# A nanobody against PhoU, one side chain at a time

Our target was the phosphate-specific transport system accessory protein PhoU from Sneathia: MREKYDEKLNLLNDNLVKMGEMVKEQIANTIRILENQDKEIAKEILQNENDINSMEKNIERLCLNLILHEQPVAKDLRTISSAFKMIIDLERIGDHATDISEIILETKKTLKNIENFKNFIAMSNKTTEMITNSINAYINKDINLANLVIKSDDVVDDLFEKIKKEMIHLIKDTDEDGEKIIEDLLIAKYFERIGDHSVNIAEWAIFSITGEHKNSKIL

The starting nanobody was: QLQLVETGGGLVKPGGSLRLSCVVSGFTPIIRALAWVRQAPGKELEWVSTINRSKGEIYYEDSVRGRFTISTDNAKNTLYLQMSSLKPEDTAVYYCARAFPGDPFDIRFMYPWGQGTQVTVSS

Structure prediction before any mutation:
Amino acid sequence: MREKYDEKLNLLNDNLVKMGEMVKEQIANTIRILENQDKEIAKEILQNENDINSMEKNIERLCLNLILHEQPVAKDLRTISSAFKMIIDLERIGDHATDISEIILETKKTLKNIENFKNFIAMSNKTTEMITNSINAYINKDINLANLVIKSDDVVDDLFEKIKKEMIHLIKDTDEDGEKIIEDLLIAKYFERIGDHSVNIAEWAIFSITGEHKNSKIL
Amino acid sequence: QLQLVETGGGLVKPGGSLRLSCVVSGFTPIIRALAWVRQAPGKELEWVSTINRSKGEIYYEDSVRGRFTISTDNAKNTLYLQMSSLKPEDTAVYYCARAFPGDPFDIRFMYPWGQGTQVTVSS
Repeated sequence: MREKYDEKLNLLNDNLVKMGEMVKEQIANTIRILENQDKEIAKEILQNENDINSMEKNIERLCLNLILHEQPVAKDLRTISSAFKMIIDLERIGDHATDISEIILETKKTLKNIENFKNFIAMSNKTTEMITNSINAYINKDINLANLVIKSDDVVDDLFEKIKKEMIHLIKDTDEDGEKIIEDLLIAKYFERIGDHSVNIAEWAIFSITGEHKNSKIL
Repeated sequence: QLQLVETGGGLVKPGGSLRLSCVVSGFTPIIRALAWVRQAPGKELEWVSTINRSKGEIYYEDSVRGRFTISTDNAKNTLYLQMSSLKPEDTAVYYCARAFPGDPFDIRFMYPWGQGTQVTVSS
């Protein structure tokens, strides 16, 4: 029983890592489609979204099975409960990354016509790092890494504010296409939301370690 | 260019039924969510219903739940709103709009919009 319980916890961790990789691939696709928009890329993006949703259900099922069959208490309950919450945030990150790709493909944005390309690459790289570190903080019970992720969101927020200021300046110029400005602001906002969800994952990692969530003792 | 065209509006008596259609053209293959939004005379825009085709999720505003049914026909690239048990307060211009699964109810994140179709419920 204890060996089988530990095997299921390892499977849970392995599935969380796999879900994180699927989500990071979807973020990477937001940049890839700026370079190449062949006919198959939209199908791949939709398939990966389906795979993320399926993995969420698989992890949810595993968490429920662990609760029902092992009746975990204290530290083990926090571990399983945190995973149960983290997959909600991971799935939302997948949704937001797909929303970004949908805007890019619909509006046919490319490297040549996207004003904020360097800022979007920086947001993509930073959010990918935050996702990896938040999952590793949970798996390794690393509170310092979790706190680093929370602080790292300042970088994503600063990039969003930079883009917003640049777009506000461009609105004042009567030569600029207002629809293009709105499209870029939506992309930036969805990257900022990905950062927010990565912070939520890190906060659930802290809960798994301490029993506190946003400085409130829950378990 | 993604284009949305609504049809099926008209005059109907209270308790009656109508089906609105929205034909979607010129879109990319990954549009996942579509919505109905209405504006009654002299009122603000009111979200009505959203369908997320990729997850099979359907959402309704409380006042229309049980009376309205949103659906899609993917082969015809068409969104529908089946309205039944219509009331005078359902009188409005009805718009279809592309929505995003990340913000399925937030009208501010819906783009583009159709031109709208008038629904009038009166004796």

The site lay mostly on helices. It offered an acidic stretch, including target E49, D95, D99, E102 and E106, a basic patch at K189 and R193, and hydrophobic surfaces such as L46, L105 and Y190. Residue numbers here run sequentially along each chain, without antibody numbering conventions.

All the structures and outcomes were computed, and none was checked by experiment. Each trial was made on the baseline, meaning the best design up to that point, and compared with it.

## The three loops across the helices

Trial 1 made two CDR3 swaps, F100→V and F109→R, and predicted affinity fell sharply. Binder F100 had rested against target D99, E102, I103 and Y190, and binder F109 against target L186 and K189. The variant could not be placed reliably. Valine may have been too small, or arginine unwelcome near the basic patch, but the trial could not separate the two.

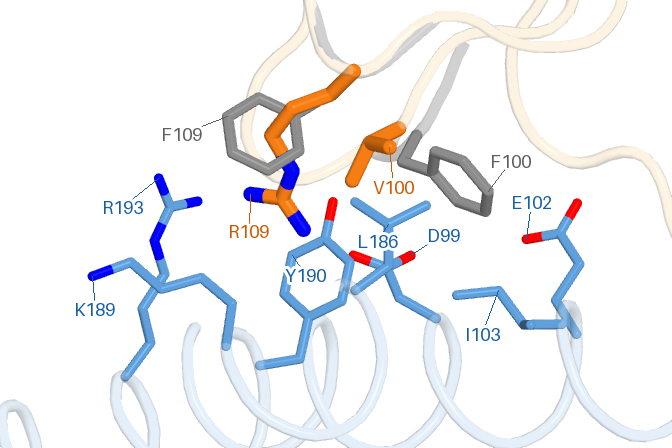
F100→V and F109→R are laid onto the earlier pose, with old side chains gray, new ones orange, and target residues, including I103, L186, K189 and Y190, blue. Only one of the repeated predictions is pictured each time, with dashes for its possible hydrogen bonds; only those that persist from model to model count as bonds in the text.

Trial 2, R32→M in CDR1, brought a large decrease in predicted affinity. The arginine had formed salt bridges with target E49, D95, D99 and E102, hydrogen-bonded to the D95 backbone, and leaned on L46 and T98. No dependable pose emerged for methionine, which is long but has no charge to offer that acidic cluster.

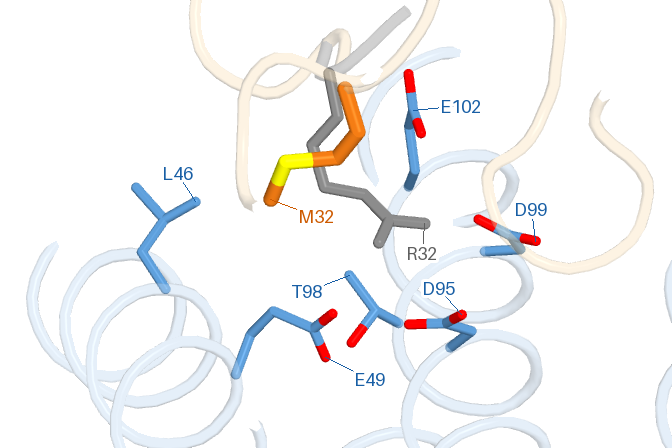
R32→M is shown among target E49, D95, D99 and E102.

In trial 3, R32→K also lowered predicted affinity steeply and left the pose uncertain. Lysine kept the positive charge, so charge alone was apparently insufficient. Arginine's broad, flat guanidinium group can donate hydrogen bonds to several carboxylates at once, which lysine's compact tip probably could not match.

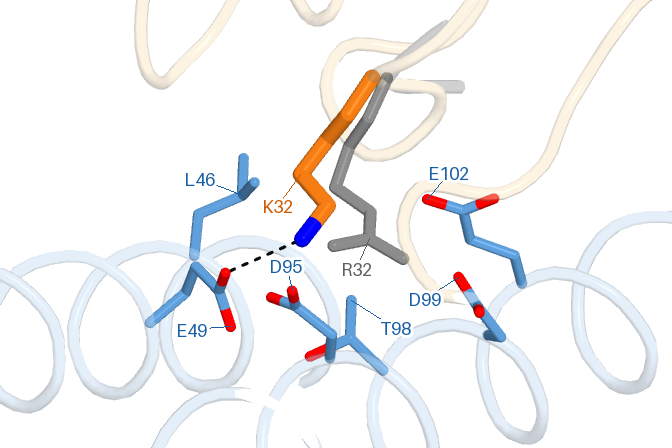
R32→K appears beside target E49, D95, D99 and E102.

Trial 4 combined S54→N and K55→Y in CDR2, and predicted affinity decreased. Binder S54 had hydrogen-bonded to target E49, while binder K55 had paired with target E91 and D95. Losing that positive charge was a plausible cause, although with two swaps and no trustworthy pose it remained a guess.

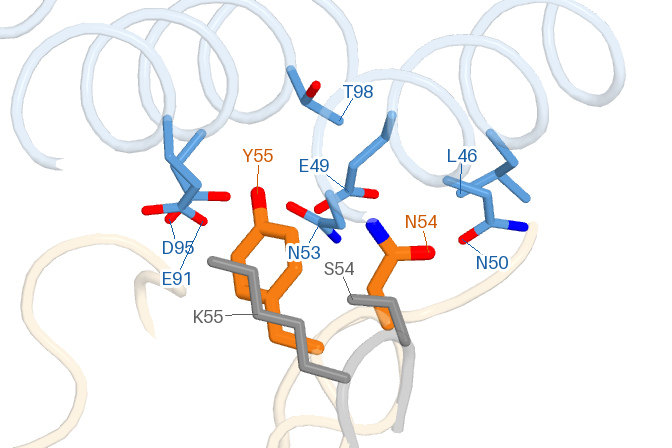
S54→N and K55→Y are laid onto the earlier pose near target E49, E91 and D95.

With P101→K and F109→R in CDR3, trial 5 reduced predicted affinity. The proline had only grazed target D99, whereas the new lysine formed salt bridges with target E49, E91 and D95. However, binder K55 lost its own bridge to D95, suggesting that the lysines competed. Binder R109 still lay against target K189, but it gave up L186 and put a positive charge close to both K189 and R193.

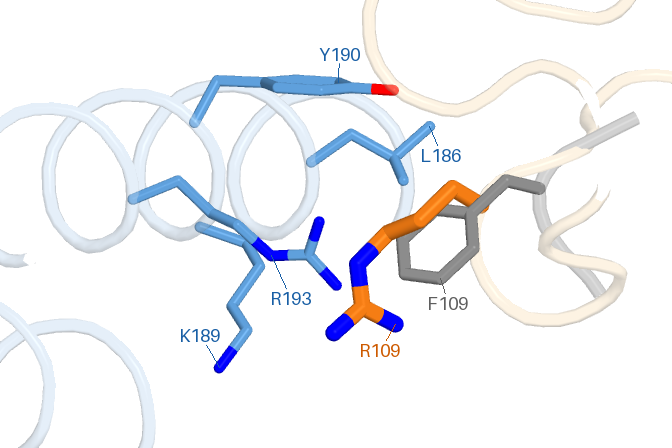
F109→R is shown with target L186, K189, Y190 and R193.

Trial 6 paired S54→E in CDR2 with D103→L in CDR3, and predicted affinity dropped a long way. Binder D103 had made a hydrogen bond to target Y190 and a salt bridge to R193, and a leucine side chain could supply neither. Glutamate at binder position 54 might also have repelled target E49, the serine's former partner. No reliable pose was available to test either idea.

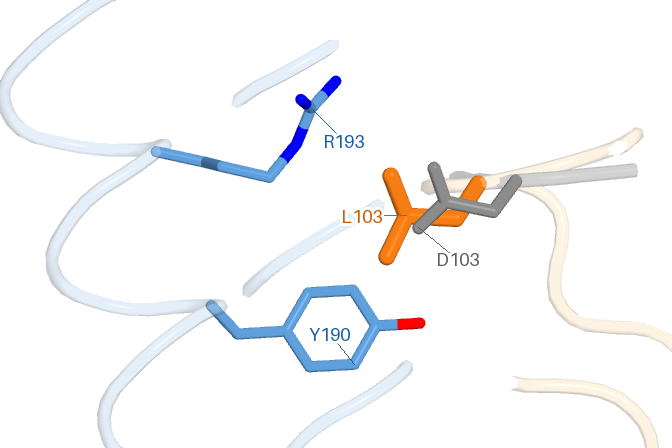
D103→L appears next to target Y190 and R193.

## The CDR1 and CDR3 flanks

Trial 7, T28→V in CDR1, left predicted affinity essentially unchanged. Threonine had rested on target E106, and the similarly sized valine only brushed it, while binder P29 gained contact with target L105. The threonine hydroxyl seemed to contribute little. The starting design remained the baseline, as it had throughout.

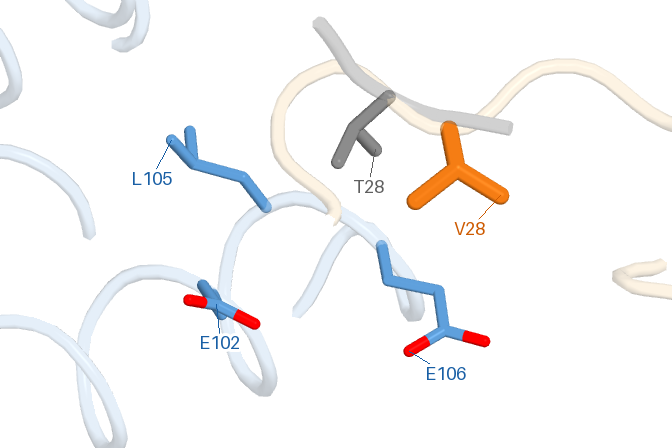
T28→V is shown near target E102, L105 and E106.

Trial 8, F109→G in CDR3, increased predicted affinity and gave us a new baseline. The ring had lain against target L186 and K189, whereas glycine hardly reached them or Y190. Elsewhere, binder P29 settled against target L105, but that had also happened in trial 7 without benefit. The contacts did not explain the gain. Perhaps removing a bulky ring let the loop sit more comfortably.

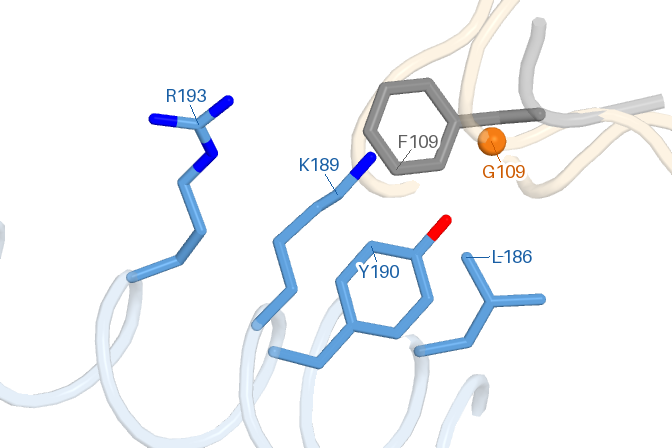
F109→G appears opposite target L186, K189, Y190 and R193.

## The acidic cluster and the basic patch

Trial 9 tried R32→N in CDR1, at a heavy cost in predicted affinity. In this baseline, the arginine had bridged target E49, D99 and E102 and lain against T98. Asparagine can form hydrogen bonds, but it is short and neutral, and probably could not span those acids. The variant had no well-defined pose and was dropped.

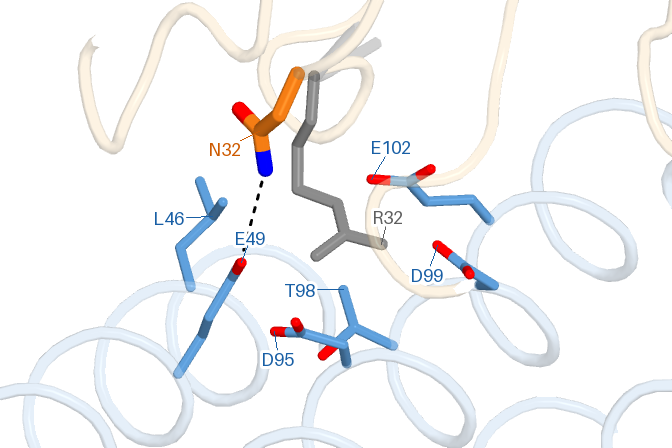
R32→N is shown among target E49, T98, D99 and E102.

Trial 10 made P101→G and D103→E in CDR3, and predicted affinity rose, so both were carried forward. Proline had only skimmed target D95 and D99, while glycine, with the backbone NH that proline lacks, made a backbone hydrogen bond to D99. Binder E103 kept the aspartate's salt bridges to target K189 and R193, and its longer side chain lay along H96 and R193 instead of Y190. Either swap could have supplied the gain, which came even though binder P29 lost contact with target L105 and binder F100 with target E102.

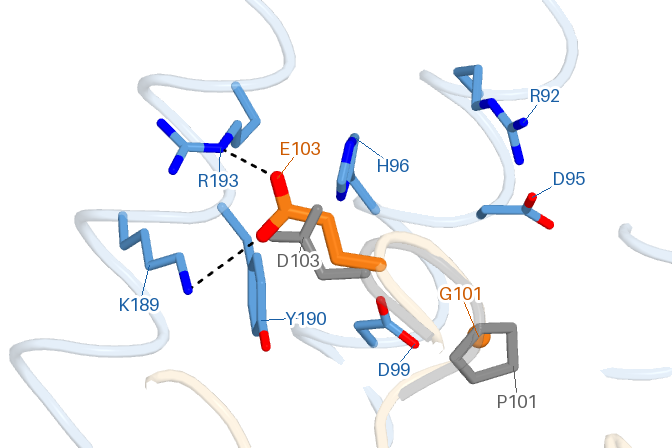
P101→G and D103→E appear with target H96, D99, K189 and R193.

Trial 11 joined K55→R in CDR2 to D106→S in CDR3, and predicted affinity went down, so neither was kept. Arginine preserved the lysine's bridges to target E91 and D95, added one to E49, and touched N53. Serine, however, gave up the bridge from binder D106 to target K189. Binder E103 also lost its packing against target H96 and R193, while gaining a hydrogen bond to Y190. The losses around the basic patch may have outweighed the new contacts.

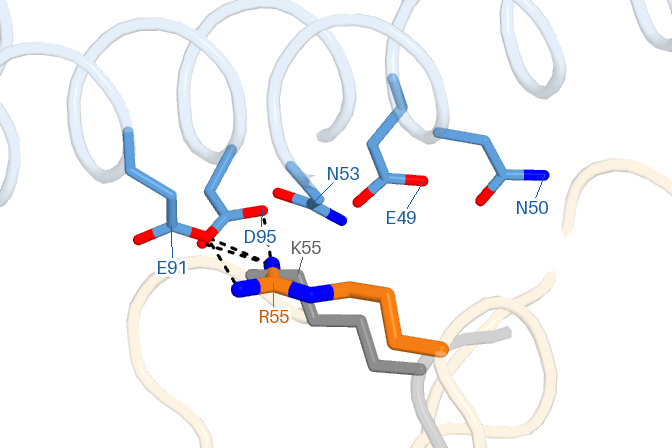
K55→R is shown beside target E49, N53, E91 and D95.

In trial 12, P29→I in CDR1 and E103→Y in CDR3 produced a large fall in predicted affinity. Isoleucine, like proline, scarcely reached target L46. Tyrosine still rested against target H96 and R193, but the salt bridges to K189 and R193 were gone. That pointed to the missing negative charge, in agreement with trial 6, although neither trial changed binder position 103 alone.

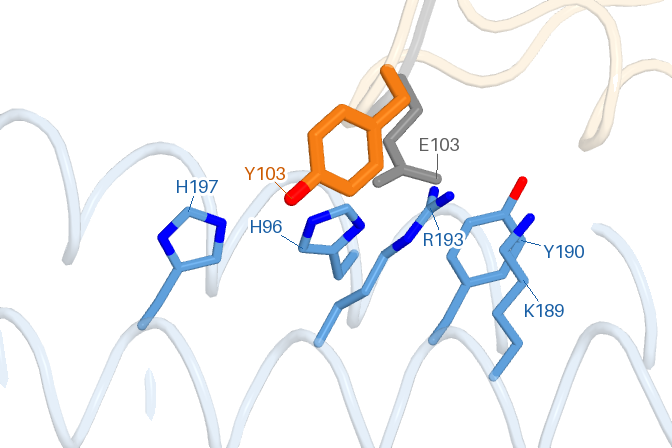
E103→Y appears among target H96, K189, Y190 and R193.

Trial 13 tested F100→L in CDR3, and predicted affinity decreased greatly. Leucine held on to target D99 and Y190 but no longer reached I103. The losses spread further: binder I30 left target A42, binder R32 left target L46, and binder E103 lost its bridge to target K189. The phenyl ring may have helped seat the whole interface, which would also fit the valine result in trial 1.

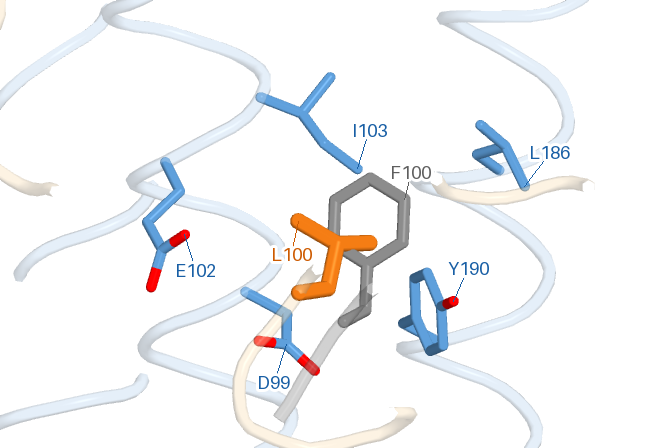
F100→L is shown against target D99, I103 and Y190.

## CDR1 and the helix ends

Trial 14, still built on the trial 10 design, introduced T28→K and P29→Y in CDR1. Predicted affinity increased, and the pair entered the baseline. The threonine had held no consistent contact, and the proline had only brushed target L46. Now binder K28 hydrogen-bonded to the backbone of target L105 and T107 and lay against E106, plausibly because carbonyls exposed at a helix end suit lysine. Binder Y29 spread over target D38, K39, A42 and L105.

The backbones of binder residues 28, 29 and 30 also hydrogen-bonded to target E106. Together, these gains apparently outweighed some costs: binder R98 lost its bridge to target E106, binder I30 left target I45, and binder E57 approached the like-charged target E91.

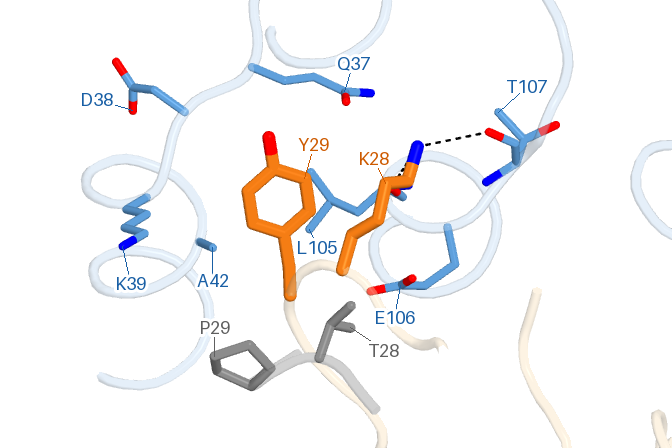
T28→K and P29→Y appear near target K39, A42, L105, E106 and T107, with the old binder laid onto the new pose.

Trial 15 combined F27→R and R32→K in CDR1, and predicted affinity declined steeply, so both were discarded. Binder position 27 made only glancing contact with target E106 before and after. Binder K32 kept the bridge to target E49 but lost those to D99 and E102, along with the hydrogen bond to the D95 backbone. Binder K28 also let go of target E106 and T107. Since R32→K alone had been so costly in trial 3, it was the likelier cause.

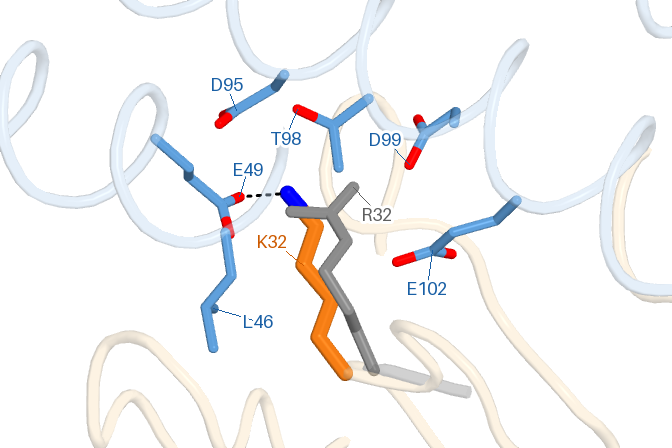
R32→K is shown with target E49, D95, D99 and E102.

## The whole interface

The best design overall came from trial 14. It carried T28→K, P29→Y, P101→G, D103→E and F109→G, and its predicted affinity was far above that of the start.

Its sequence was: QLQLVETGGGLVKPGGSLRLSCVVSGFKYIIRALAWVRQAPGKELEWVSTINRSKGEIYYEDSVRGRFTISTDNAKNTLYLQMSSLKPEDTAVYYCARAFGGEPFDIRGMYPWGQGTQVTVSS

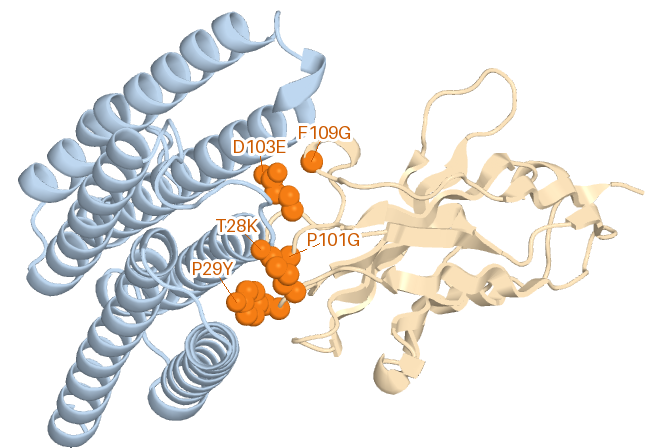
The final complex has the target in pale blue and the binder in pale orange, with side chains that differ from the start as orange spheres.

So what did this target want? At the centre, the predictions favored arginine at binder position 32, reaching across the acidic cluster, and phenylalanine at 100, against target I103 and Y190. Single swaps supported both preferences, as well as glycine over phenylalanine at binder position 109.

The remaining evidence came from paired swaps and was less specific. It favored acids at binder positions 103 and 106 facing the basic patch, with glutamate at 103 in the best design, and lysine at 55 facing target E91 and D95. It also favored glycine at binder position 101, offering its backbone to target D99, and lysine at 28 with tyrosine at 29 around the helix ends.

The predictions argued against replacing binder R32, even with lysine, and against shrinking F100. More tentatively, they warned against removing the binder's acids from the basic patch or bringing a positive charge up beside it.